Shaping a minibinder against a nucleotidyltransferase family protein

The binder covers a patch of the target made of the end of a helix, the loop that follows it and part of a strand. The patch mixes nonpolar side chains with exposed backbone and a few charges. The target is a nucleotidyltransferase family protein from Actinomycetes, and the sequence here may be a single domain of it.

Target sequence: MTVTITDPAGLFAELARLNLPNGNYVVCGSAALYVRGLRTRMGDLDVLTRGAAWKVAISLAMPEPALSGHGWRVNHPTHAIEFVDRWTPGWCTDHLIDTADRIDGIPFMRLGDVLAWKEAARRPKDIADIAAIRRLHRLWAGGVRGEALTC

Starting binder, a 67-residue miniprotein with three helices: DVRRFERVLGDAAEDAAGFPEDVKRRIVRRWKRNFRRRLRGGSSRFSRAEARRLRRIFRRVIRILLQ

Folding the sequences together gives this model.
Amino acid sequence: MTVTITDPAGLFAELARLNLPNGNYVVCGSAALYVRGLRTRMGDLDVLTRGAAWKVAISLAMPEPALSGHGWRVNHPTHAIEFVDRWTPGWCTDHLIDTADRIDGIPFMRLGDVLAWKEAARRPKDIADIAAIRRLHRLWAGGVRGEALTC
Amino acid sequence: DVRRFERVLGDAAEDAAGFPEDVKRRIVRRWKRNFRRRLRGGSSRFSRAEARRLRRIFRRVIRILLQ
Repeated sequence: MTVTITDPAGLFAELARLNLPNGNYVVCGSAALYVRGLRTRMGDLDVLTRGAAWKVAISLAMPEPALSGHGWRVNHPTHAIEFVDRWTPGWCTDHLIDTADRIDGIPFMRLGDVLAWKEAARRPKDIADIAAIRRLHRLWAGGVRGEALTC
Repeated sequence: DVRRFERVLGDAAEDAAGFPEDVKRRIVRRWKRNFRRRLRGGSSRFSRAEARRLRRIFRRVIRILLQ
């Protein structure tokens, strides 16, 4: 039980196998940049869930406190997939799920929301991601900027 | 912290209580394994008093799930 699957193909295959209820989850974090070509590597999936999708997550493993200090997480037992019931503080779960972008049938956090989240965090590791997103927004000629919403 | 642990696990157990009985038994086995590993492996930050309190809470949580 010490080897965890981390490759993107394996991670997305497992996500598909779980068949999480439509409209009850969204893929967040670096995968939202990876799928859009803004990152070349991805080592895990962050999956925000509610309702029946959260029930699937807690059936896989015991929930633990989220590292963000906000909400709870379930670590998938064999894959680098983390399920959460709350994103980071200040983010509304329903907003993020209800406004997801579907890419190849999978719901992903809107790029504008990823930008707003990273700009609010101001982490050194986010600088390159922020620049990449801003460059893409300029190419889109007025792309929509995401907003953090309180439920 | 211990109060956050109790609240969230209790809510999760109530959510899981709706599964069929055989599914709930499998979930309980998984949660017990995870809980034991968290108390023993990789972390010695729990005092004996904290561990006793967490075990009491966990037993209560399992009762909620199996109701």

None of these binders has been made or tested, so all structures and effects on binding are predictions. Each mutant is built from and compared with the parent, meaning the best design so far.

What happens when the binder's first helix takes R4M, F5I and A12Y? The combination is predicted to impair binding severely. In the parent, all three positions make only light contact: R4 with target P65, A66, G69 and W72, F5 with W72, and A12 with I58 and P63. The mutant cannot be placed reliably on the target. Tyrosine may be too large for the space around A12, but no single substitution can be blamed.

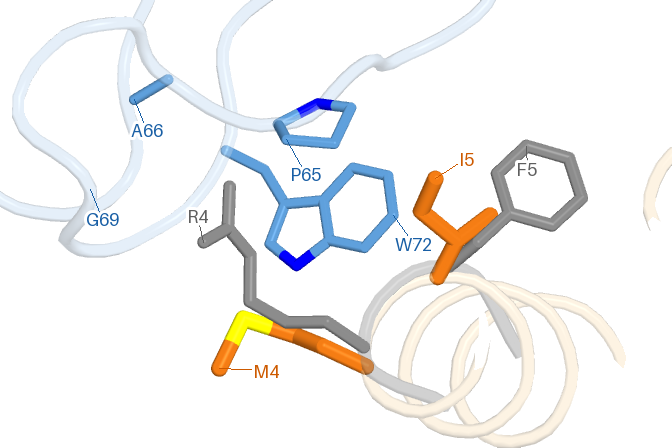
Binder R4M and F5I near target P65, A66, G69 and W72, with old side chains in gray, new ones in orange and target residues in blue. The close-ups each come from a single predicted structure, whose polar contacts are dashed; a bond that most other predictions lack is treated as absent in the text.

How does the second helix respond to R30N, W31I and R38W? Together they are predicted to impair binding greatly. In the parent, R30 and W31 hydrogen-bond to the target backbone at S59 and I58, respectively. W31 also lies against target A61, M62 and P63, and R38 forms a salt bridge with target E64. The mutant has no dependable binding position, plausibly because its side chains cannot reproduce that mix of reach, ring surface and charge.

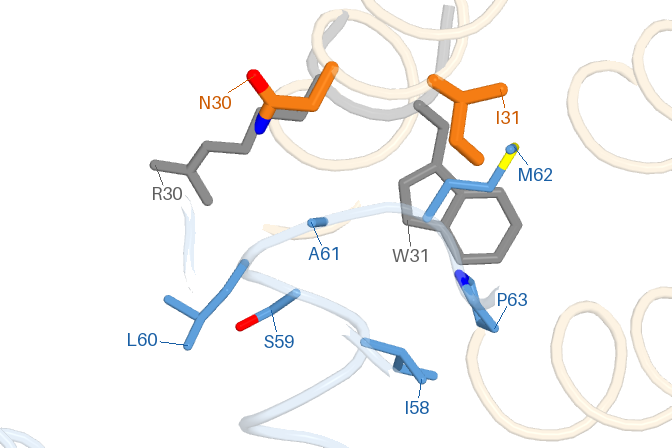
Binder W31I and R30N, overlaid on the parent's pose, with target residues I58 through P63.

What about L9I, A12S and I27F? This set is also predicted to impair binding sharply. The parent's L9 rests on target M62 and P63, its A12 grazes I58 and P63, and its I27 meets S59. The substitutions alter branching, polarity and bulk at once, and without a trustworthy model of the complex their effects cannot be separated.

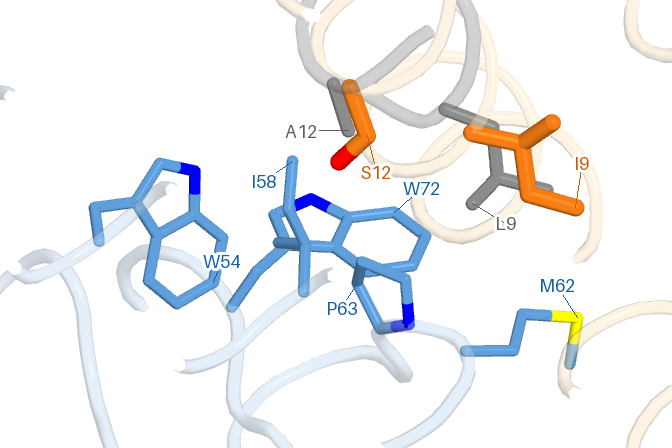
Binder L9I and A12S, overlaid on the parent's pose, with target W54, I58, M62, P63 and W72.

What does V8A do alone? It is predicted to impair binding. Binder V8, in the first helix, sits against target W72. Alanine offers that ring less nonpolar surface, which may matter in this parent, although the mutant's placement is too uncertain to confirm it.

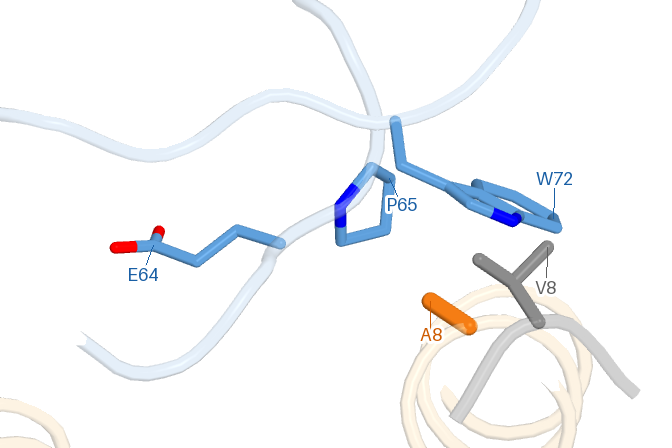
Binder V8A beside target E64, P65 and W72.

How do L9Y, A12S and F19L fare? They are predicted to impair binding heavily. In the parent, L9 contacts target M62 and P63, A12 lies near I58 and P63, and F19, in a binder loop, leans on target K55. No clear arrangement emerges for the mutant. A rigid tyrosine could crowd the leucine's site, but that effect is not isolated.

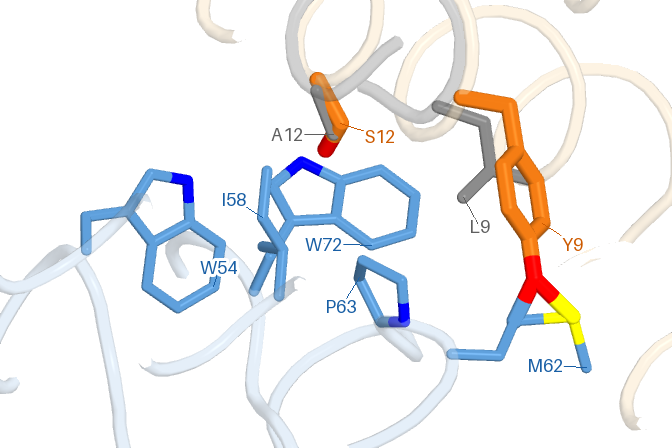
Binder L9Y and A12S with target W54, I58, M62, P63 and W72.

What follows from F5R? This one substitution is predicted to impair binding severely. Binder F5 only brushes target W72, and the mutant's contacts cannot be assigned, so the size of the loss is unexplained. The position may prefer an aromatic ring to a flexible, charged chain.

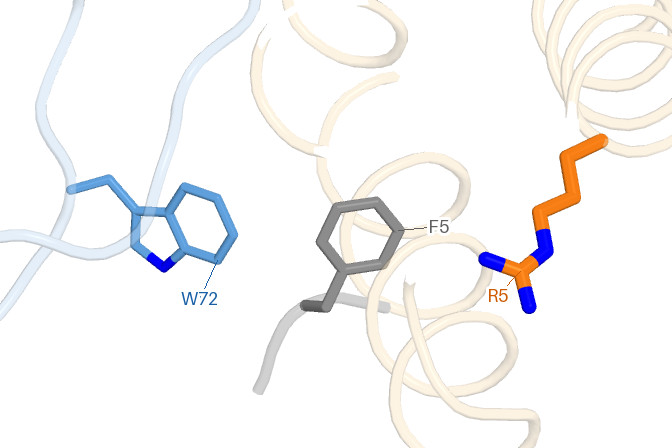
Binder F5R, overlaid on the parent's pose, near target W72.

And I27S, in the second helix? It is predicted to impair binding greatly. Binder I27 presses against target S59, whereas the serine mutant finds no convincing position. A small polar side chain probably gives up packing, either against the target or between the binder's own helices.

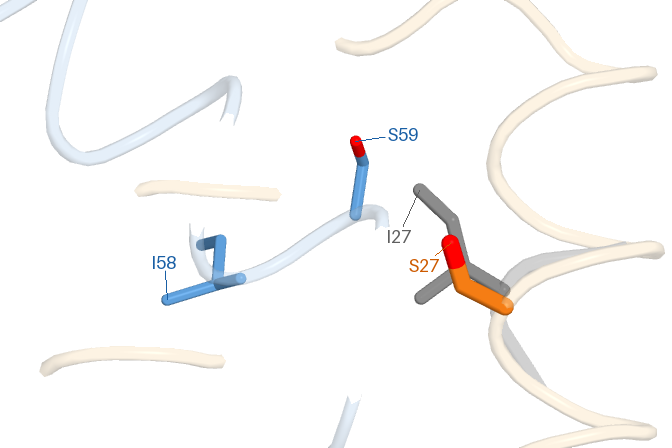
Binder I27S, overlaid on the parent's pose, with target I58 and S59.

What is the effect of F35N? Asparagine here is predicted to impair binding sharply. Binder F35 surrounds target M62 along with binder L9, W31, N34 and, from the third helix, F58. The mutant's fit is unresolved, but a polar amide seems a poor partner for a methionine in such a largely nonpolar cluster.

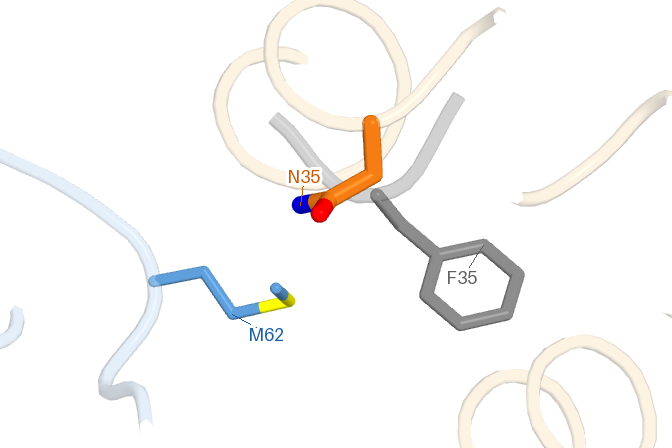
Binder F35N, overlaid on the parent's pose, beside target M62.

How does R38Q compare with the parent? It is predicted to impair binding. Binder R38 pairs with target E64 while lying close to the like charge of target R73. Neutral glutamine removes both attraction and repulsion. The result suggests that the salt bridge matters more, though there is no reliable mutant complex to inspect.

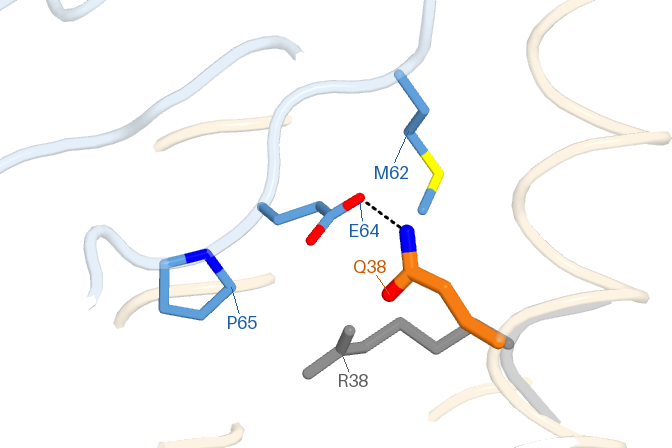
Binder R38Q with target M62, E64 and P65.

What if the second helix takes N34I, F35L and R37L? The trio is predicted to impair binding severely. The parent's N34 touches target A61 and M62 and hydrogen-bonds to the M62 backbone. Its F35 also meets M62, while R37 has no lasting partner on the target. Isoleucine's side chain cannot make the hydrogen bond, which is one possible cause, but the mutant's position is uncertain and the substitutions come together.

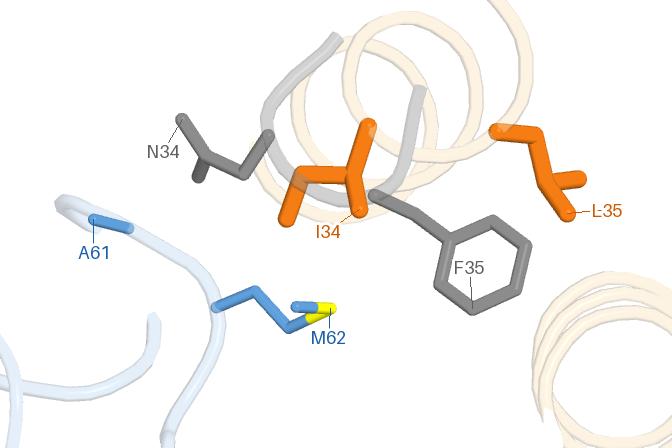
Binder N34I and F35L, overlaid on the parent's pose, with target A61 and M62.

What does A16Y do in the first helix? It is predicted to impair binding greatly, so the starting design is still the parent. Binder A16 just reaches target I58, and the mutant settles into no definite position. A long, rigid ring may exceed the room available.

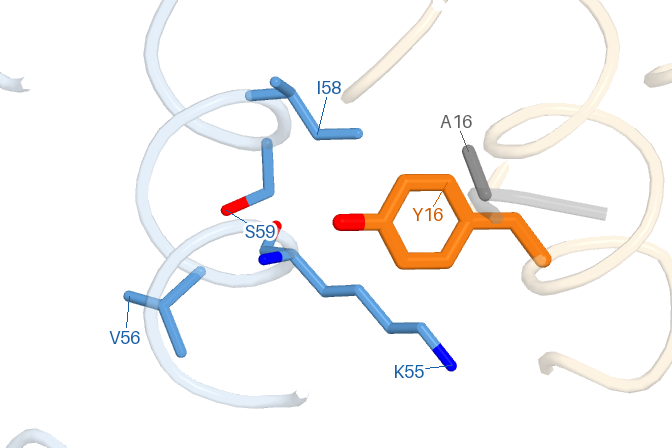
Binder A16Y near target K55, V56, I58 and S59.

How does F5Y fare? It is predicted to improve binding, and this mutant becomes the parent. Where phenylalanine skims target W72, tyrosine rests against target P65. Aromatic rings pair well with proline, so the gain may come from a better-seated ring, with the added hydroxyl suiting a partly exposed site.

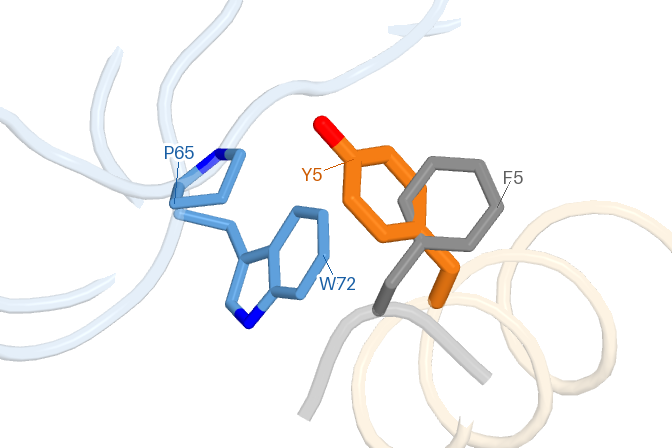
Binder F5Y with target P65 and W72.

What comes of D15Q, further along the same helix? The substitution is predicted to improve binding greatly and is carried forward. Binder D15 lies against target K55, whereas Q15 lightly touches W54, K55 and I58. Elsewhere, binder R7 gains contact with target W72, and binder R38 comes near target R73 again. A neutral amide may suit the nonpolar W54 and I58 better than a carboxylate does, but these modest changes do not fully explain so large a gain.

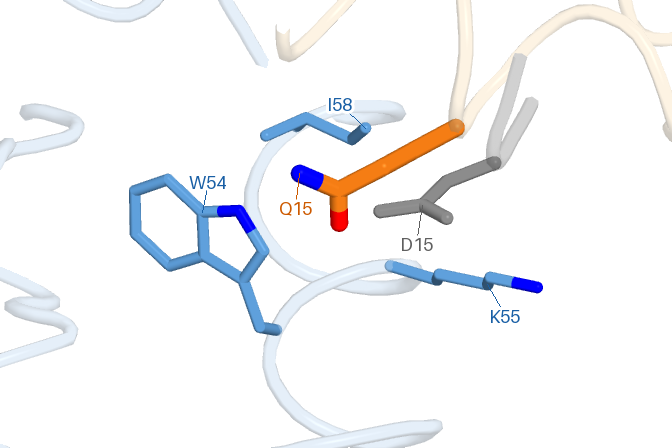
Binder D15Q beside target W54, K55 and I58.

What do R4E, Q15Y and F19L do to this parent? They are predicted to impair binding severely and are dropped. Binder R4 now lies along target P65 and G69 and hydrogen-bonds to the A66 backbone, while E4 merely grazes target W72. Binder Y15 settles on target K55, and L19 loses the contact that F19 makes there. Binder Y5 also loses its hydrogen bond and packing with target E64, and binder R7 leaves W72. The start of the first helix appears to loosen, perhaps through the charge reversal, though R4E is not tested alone.

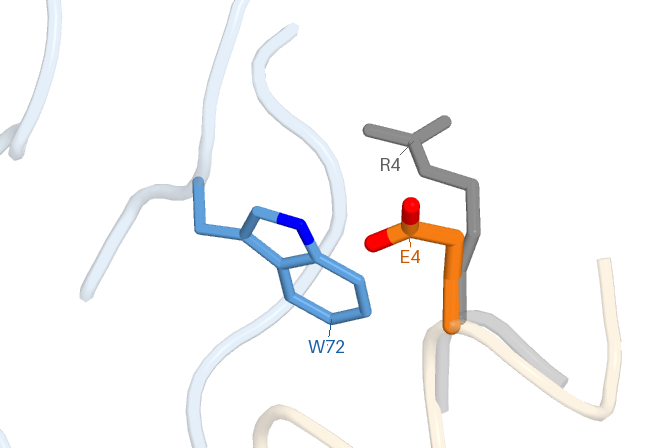
Binder R4E near target W72, with the parent overlaid on the mutant's pose.

What about V8A, A16L and F19L together? The set is predicted to improve binding, and all three substitutions pass into the parent. Binder A8 keeps the valine's contacts with target P63, E64 and W72 but not P65. Binder L16 sits against target I58, which alanine hardly reaches, and Q15 joins it there. Meanwhile, binder L19 lets go of target K55, and R4 loses its hydrogen bond to target A66.

Better coverage of I58 may outweigh these losses, with leucine fitting where tyrosine apparently does not, but the credit cannot be assigned. Since V8A alone is unfavorable in the starting design, its cost is either offset here or dependent on its neighbors.

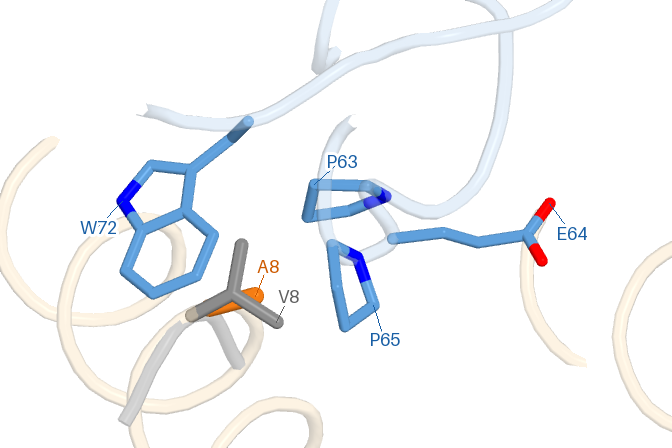
Binder V8A with target P63, E64, P65 and W72.

How do D11E, G18D and F35L compare? They are predicted to leave binding about the same, and the parent stays. Binder D11 scarcely reaches target W72, while the longer E11 lies against it and forms a hydrogen bond. Binder loop position 18 has no steady target contact either way, and L35 meets target M62 as F35 does. Set beside F35N, this suggests that position 35 needs nonpolar character more than a ring.

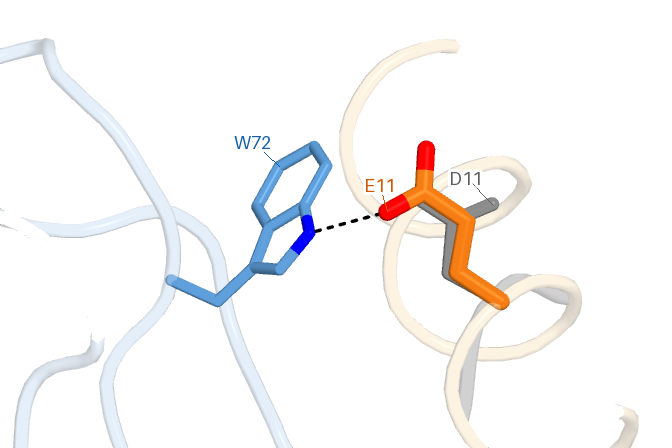
Binder D11E beside target W72.

What does L9M change? Predicted binding hardly moves, and the substitution is not kept. Binder M9 retains the leucine's contact with target M62 but loses P63, while binder N34 gains contact with target A61. A flexible nonpolar chain of similar size seems an even trade.

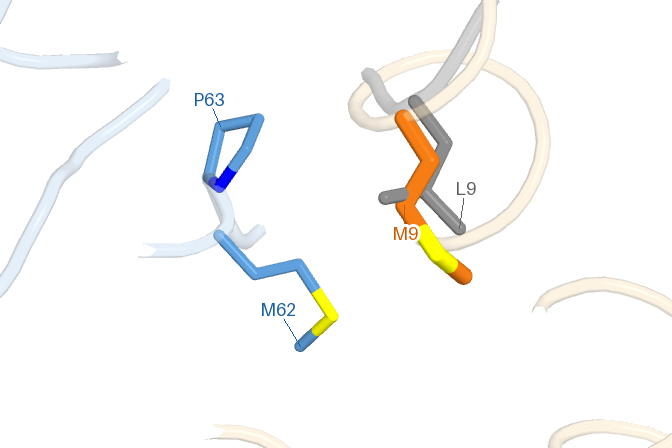
Binder L9M with target M62 and P63.

What results from D11E, R30A and Q67A? The combination is predicted to have little effect on binding, so the parent is retained. Binder E11 again contacts and hydrogen-bonds to target W72. Binder R30 hydrogen-bonds to the target S59 backbone and rests on L60, whereas A30 only brushes both. The binder's terminal position 67 stays clear of the target, and its N34 gains contact with target A61. Gains and losses may cancel, or each may be small.

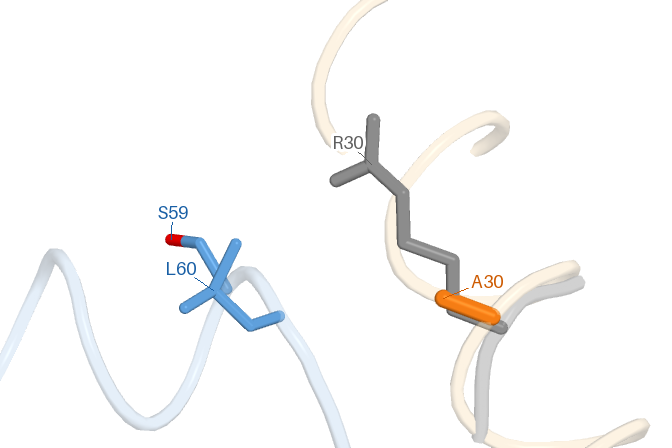
Binder R30A near target S59 and L60.

The best design overall carries F5Y, V8A, D15Q, A16L and F19L. Together these are predicted to improve binding greatly over the start, and the interface is modelled with confidence.

Final binder sequence: DVRRYERALGDAAEQLAGLPEDVKRRIVRRWKRNFRRRLRGGSSRFSRAEARRLRRIFRRVIRILLQ

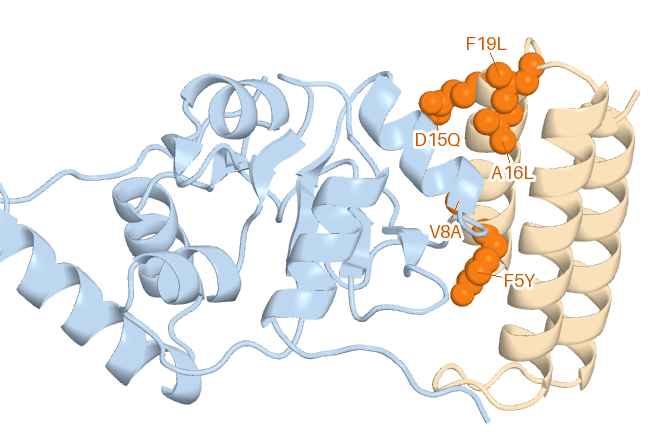
The whole final complex, with the target in pale blue, the binder in pale orange and side chains that differ from the start as orange spheres.

The predictions favor a binder that encloses target M62 and neighboring P63 in nonpolar side chains, supplied here by L9, W31, F35 and F58. Methionine at 9 and leucine at 35 appear tolerable. Around this center, binder W31 and N34 hydrogen-bond to the target backbone, I27 provides bulk against target S59, and R38 supplies a positive partner for target E64. Binder R30 adds a backbone hydrogen bond but seems replaceable, at least alongside D11E and Q67A.

Along the binder's first helix, the predictions favor tyrosine at 5 against target E64 and P65, and neutral glutamine at 15 beside target I58. The favored combination also has leucine at 16 on I58, small residues at 8 and 12 over target P63, and arginines at 4 and 7 along the target loop from P65 to W72. The clearest things to avoid are small polar residues at binder positions 27 and 35, arginine at 5, tyrosine at 16 and loss of the charge at 38.